# Fitting a Helical Minibinder to a Rhodanese-like Protein

How does a small protein grip a surface where oily side chains lie among polar and charged ones? Burying hydrocarbon releases water, but burying a polar group carries a cost unless it finds a new partner. That is the problem posed by this largely helical site on a rhodanese-like protein from Actinomycetes.

The target sequence is: MVVLDQRLLESCRRYVDDMPPRFNYMTSPELAKALESHPDAYFVLDNRTPEAYAAGHIPGAVNMWFKDVLSDSNLALLPRDKTIVIVCWVGHTASQLVALLGLLGFTVAGLQYGMGESPVPDSPRAGWRDLGLPLEKKIG

The two-helix, 68-residue binder starts as: GSSSSDEDEEERALKKMQIDALIEALKGLQEALAEDKDDDDEYKEERKEISELIDQLIAALRQLRAQQ

All structures and binding effects here are model predictions, and experiments might show something different. Each round makes substitutions in the best binder so far, called the template, and compares the result with it.

## Leucine 29 to glycine, leucine 61 to histidine

What happens when these two leucines go? Affinity is expected to fall sharply. Leu29, on the first helix, lies against target Phe66, Gln96, Leu97 and Leu100, while Leu61, on the second, meets target Leu103. Glycine removes a side chain and histidine adds polarity, so either could be responsible. The variant has no reliable docked position, and the template stays.

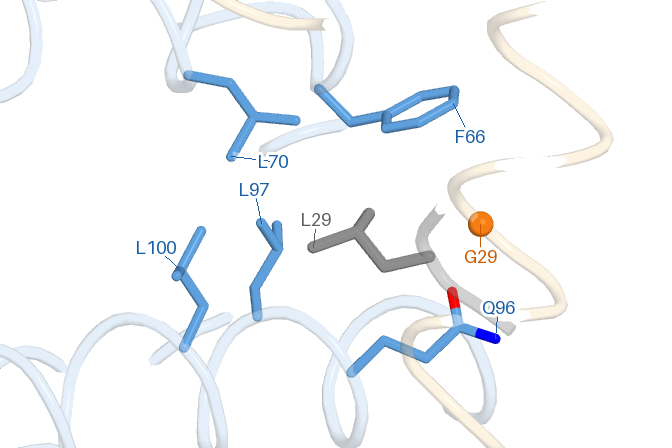
Leucine 29 to glycine, overlaid on the earlier pose near target Phe66, Gln96, Leu97 and Leu100, with the old side chain gray, the new residue orange and the target blue. In every panel, a dashed line is a polar contact in that particular model; only those that persist from model to model count as bonds in the text.

## Leucine 64 to arginine

How does arginine fare late in the second helix? It is expected to reduce affinity greatly and is dropped. Leu64 nestles against target Leu9, Cys12 and Arg13. A positive charge probably suits neither the nonpolar surface nor the neighboring arginine, although the binding geometry becomes too uncertain to tell.

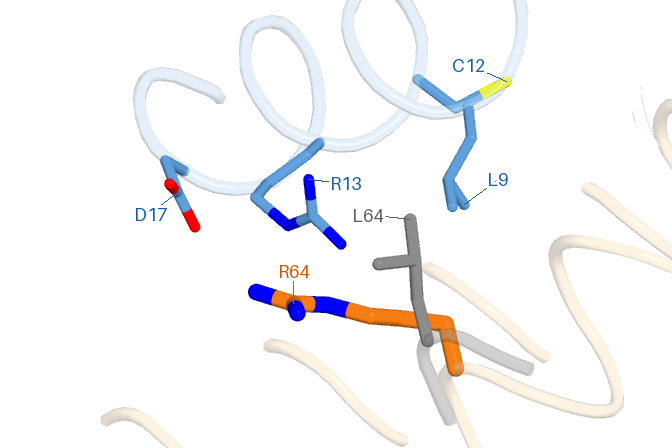
Leucine 64 to arginine, overlaid on the earlier pose near target Leu9, Cys12 and Arg13.

## Lysine 15 to methionine

Can methionine stand in for lysine? A large loss of affinity is expected, so the lysine stays. Early in the first helix, Lys15 rests on target Val16 and hydrogen-bonds to its backbone. Methionine has similar reach but no amino group to donate that bond, which may explain why no convincing complex emerges.

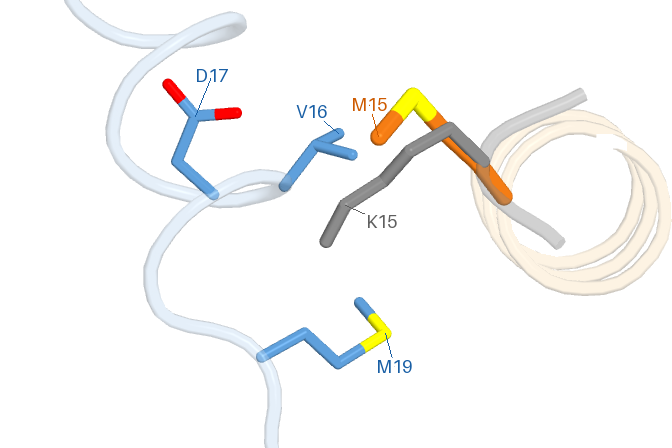
Lysine 15 to methionine, near target Val16, Asp17 and Met19.

## Alanine 25 to glutamine, leucine 64 to isoleucine

What do glutamine and isoleucine do together? They are expected to enhance affinity, and both enter the template. Ala25 touches only target Gln96, whereas Gln25 also reaches Ala99 and hydrogen-bonds to Ser95. Ile64 keeps the leucine's three partners. The new bond is an appealing explanation, but neither substitution is tested alone.

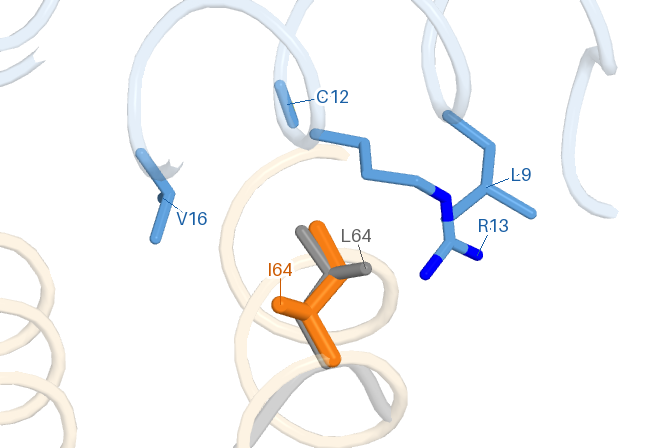
Leucine 64 to isoleucine, near target Leu9, Cys12, Arg13 and Val16.

## Leucine 29 to glutamine, leucine 53 to phenylalanine

How does an amide paired with a ring perform? This variant is expected to reduce affinity substantially and is set aside. Gln29 retains target Gln96 but loses Phe66 and Leu100. Phe53 meets target Leu8 and Leu104, just as leucine does. Lost nonpolar packing at 29 looks the likelier cause, though the ring may contribute.

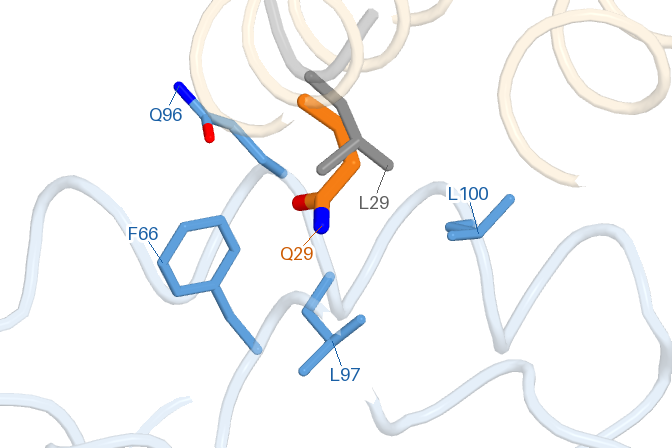
Leucine 29 to glutamine, near target Phe66, Gln96, Leu97 and Leu100.

## Leucine 33 to methionine, aspartate 36 to threonine

What follows from these changes around the connecting loop? Affinity is expected to stay about the same, so the template stands. Thr36 gives up the aspartate's salt bridge to target Lys67, which Met33 grazes where leucine had no consistent partner. Perhaps the bridge is worth little because water competes for both charges.

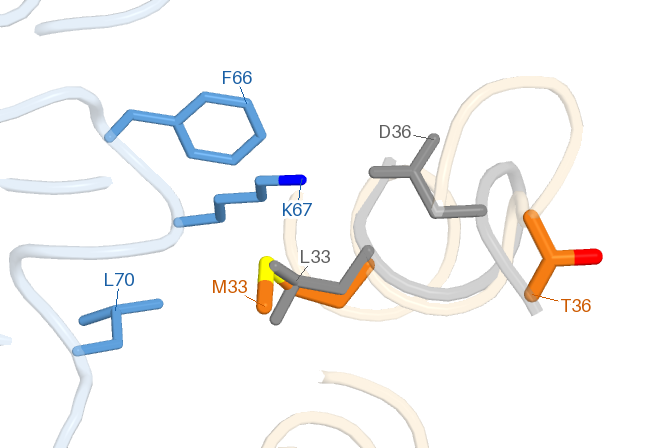
Aspartate 36 to threonine and leucine 33 to methionine, near target Phe66, Lys67 and Leu70.

## Leucine 57 to isoleucine, alanine 59 to leucine

Does reshaping the second helix's hydrocarbon matter? Little change in affinity is expected, and neither substitution is kept. Ile57 adds target Leu103 to its existing partners, Leu8 and Leu104, but binder Leu53 loses Leu8. Position 59 trades a glancing contact with target Leu4 for one with Val2. The packing seems merely redistributed.

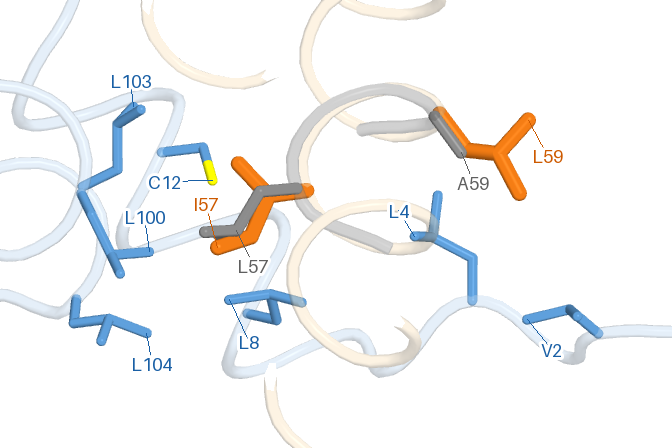
Leucine 57 to isoleucine and alanine 59 to leucine, near target Val2, Leu4, Leu8, Leu103 and Leu104.

## Glutamine 18 to valine, leucine 22 to tyrosine

What about valine and tyrosine a helical turn apart? They are expected to reduce affinity severely and are discarded. Gln18 lies on target Met19 and hydrogen-bonds to the Pro20 backbone, which valine's side chain cannot do. Leu22 fits among target Tyr15, Met19 and Ala99, where tyrosine may be too bulky. With no dependable pose, both explanations remain tentative.

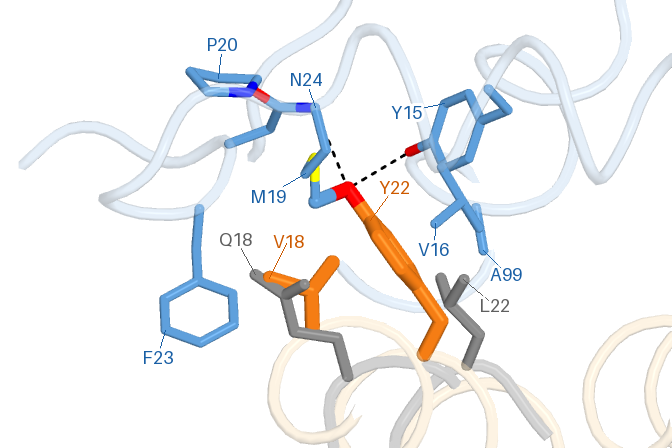
Leucine 22 to tyrosine and glutamine 18 to valine, near target Tyr15, Met19, Pro20 and Ala99.

## Leucine 29 to phenylalanine

How does position 29 respond to an aromatic ring? Phenylalanine is expected to enhance affinity and joins the template. It keeps target Phe66, Gln96 and Leu100 and recovers Leu97, a contact present in the starting design. Binder Ile54 now reaches target Leu100 too. This substitution comes alone, so it earns the credit, probably by filling the hydrophobic patch more completely.

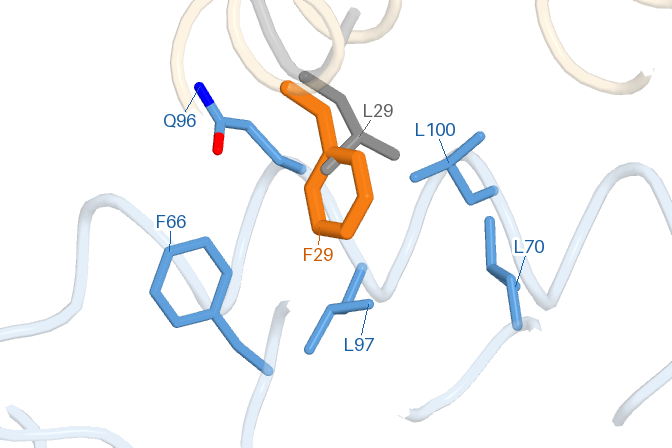
Leucine 29 to phenylalanine, near target Phe66, Gln96, Leu97 and Leu100.

## Phenylalanine 29 to serine, leucine 33 to glutamine

What if both positions turn polar? A steep drop in affinity is expected, and the template holds. Serine is too small to cover the ring's patch, while glutamine replaces a leucine that now leans on target Lys67. No trustworthy pose results. The pattern at 29 suggests the missing ring matters, without clearing Gln33.

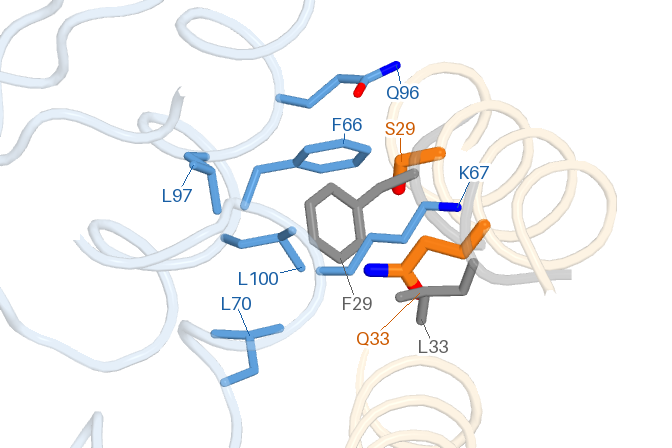
Phenylalanine 29 to serine and leucine 33 to glutamine, overlaid on the earlier pose near target Phe66, Lys67, Leu97 and Leu100.

## Lysine 15 to tryptophan, isoleucine 64 to alanine

How does enlarging one side chain while trimming another turn out? The pair is expected to reduce affinity heavily and is not retained. Tryptophan displaces the amino group near the target Val16 backbone, and alanine offers far less surface to target Leu9, Cys12 and Arg13. The model cannot place this binder with confidence, and either loss might suffice.

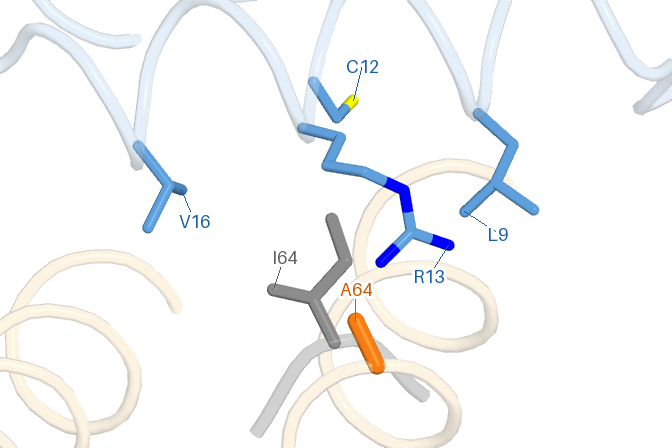
Isoleucine 64 to alanine, overlaid on the earlier pose near target Leu9, Cys12, Arg13 and Val16.

## Alanine 21 to tyrosine, tyrosine 43 to glutamine

What comes of moving a tyrosine from the second helix to the first? The change is expected to enhance affinity, and both substitutions carry forward. Tyr21 brushes target Met19, Phe23 and Ser95, where alanine had no steady hold. Gln43 loses the tyrosine's faint touch on target Asp68, and binder Gln63 gains target Leu4. These small shifts do not clearly explain the gain.

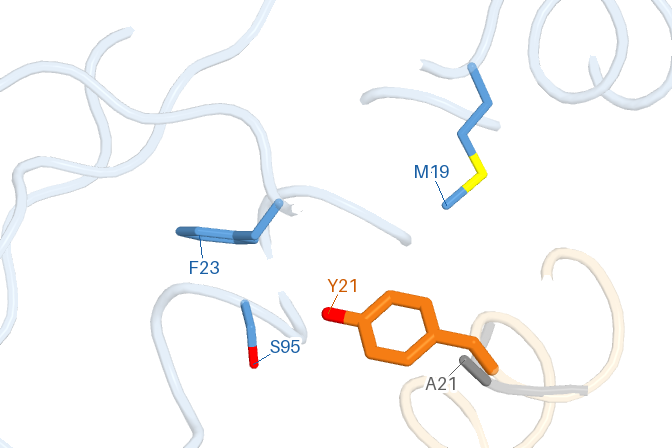
Alanine 21 to tyrosine, near target Met19, Phe23 and Ser95.

## Glutamine 18 to lysine

Can lysine do glutamine's job? Affinity is expected to be essentially unchanged, so glutamine remains. Lys18 still lies on target Met19 but hydrogen-bonds to the backbones of Val16 and Met19 instead of Pro20. Meanwhile, binder Lys15 exchanges its Val16 bond for a salt bridge with target Asp17. One polar network apparently substitutes for another.

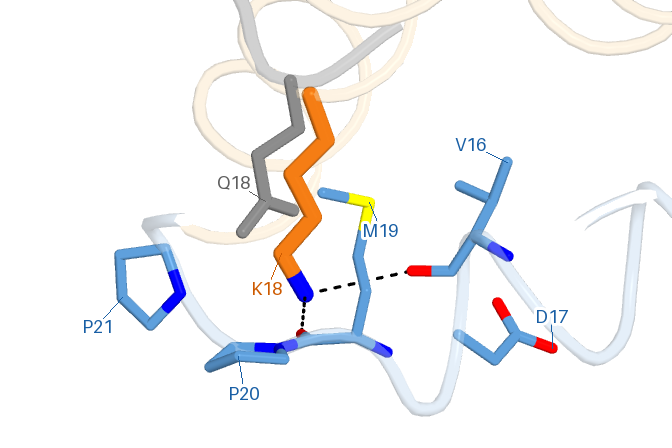
Glutamine 18 to lysine, near target Val16, Asp17, Met19 and Pro20.

## Aspartate 36 to alanine, leucine 61 to tryptophan

What do alanine and tryptophan bring? Expected affinity falls a long way, and the template is unchanged. Ala36 forfeits the salt bridge to target Lys67. Trp61 keeps target Leu103, adds Cys12 and Val16, and hydrogen-bonds to the Cys12 backbone. However, binder Leu22 and Leu26 both lose target Ala99, and Leu26 also loses Leu103. Since the bridge was expendable earlier, the bulky ring may be prying the first helix away.

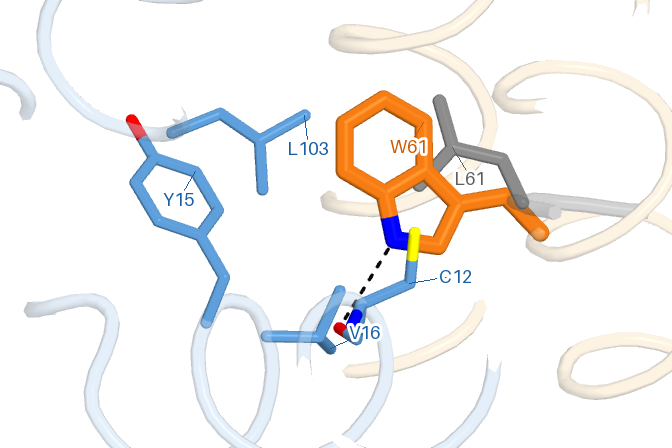
Leucine 61 to tryptophan, near target Cys12, Val16 and Leu103.

## Leucine 33 to glutamine, isoleucine 54 to glutamate

How are an amide and an acid received here? They are expected to reduce affinity greatly, and neither is adopted. Gln33 swaps packing on target Lys67 for a hydrogen bond to its backbone. Ile54 covers target Leu70 and Leu100, but Glu54 only skims Leu70. A charge among leucines is plausibly costly, though binder Asp36 and Arg47 also lose their packing against target Lys67.

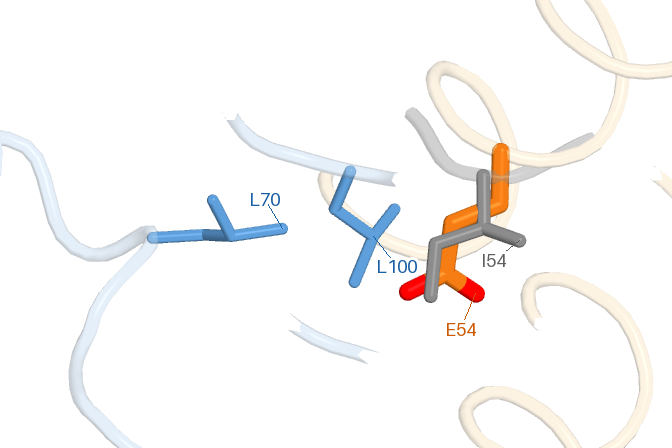
Isoleucine 54 to glutamate, near target Leu70 and Leu100.

## Leucine 22 to glutamate, phenylalanine 29 to alanine

What is the effect of this pair on the first helix? Much weaker affinity is expected, so the template stays. Glu22 hydrogen-bonds to target Tyr15 but loses Met19 and Ala99. Ala29 keeps target Gln96 and Leu100 but loses Phe66 and Leu97. The new bond apparently cannot repay so much lost nonpolar contact.

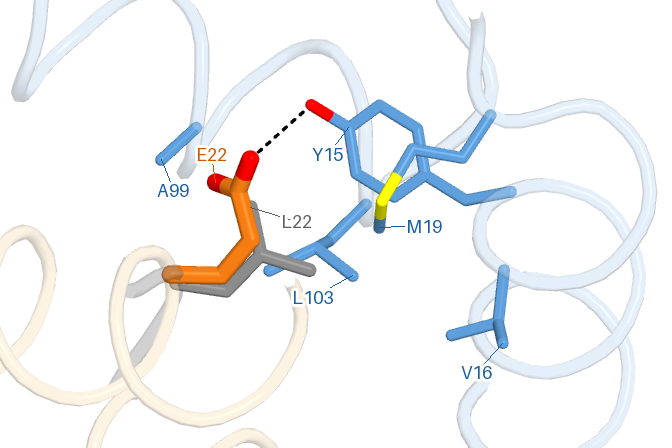
Leucine 22 to glutamate, near target Tyr15, Met19 and Ala99.

## What this target wants from a binder

The best design carries Tyr21, Gln25, Phe29, Gln43 and Ile64. Its interface is confidently modelled, and its affinity is expected to be far higher than that of the starting design.

Its sequence is: GSSSSDEDEEERALKKMQIDYLIEQLKGFQEALAEDKDDDDEQKEERKEISELIDQLIAALRQIRAQQ

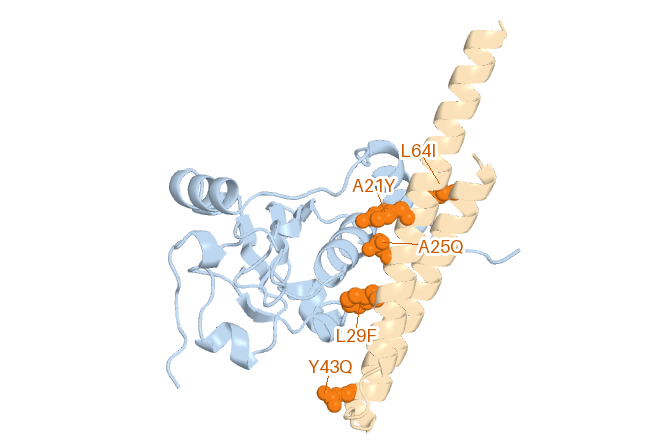
The whole final complex, with the target pale blue, the binder pale orange and side chains that differ from the start as orange spheres.

The predictions favor a hydrophobic center with a large nonpolar residue at binder position 29, where phenylalanine does best against target Phe66, Leu97 and Leu100. They favor medium aliphatic side chains at 22, 54, 61 and 64, although much of that evidence comes from paired substitutions. Binder Leu26, Leu53 and Leu57 complete this surface.

At the edges, they favor long hydrogen-bond donors: lysine at 15 and glutamine or lysine at 18, facing the target backbone from Val16 to Pro20. Glutamine at 25, reaching target Ser95, belongs to a favored pair, while the salt bridge from 36 appears optional.

The predictions argue against small or polar residues at 29, charges at 22, 54 or 64, and nonpolar replacements at 15. Large rings at 22 and 61 also look risky, since added contacts seem to help only when the surrounding packing survives.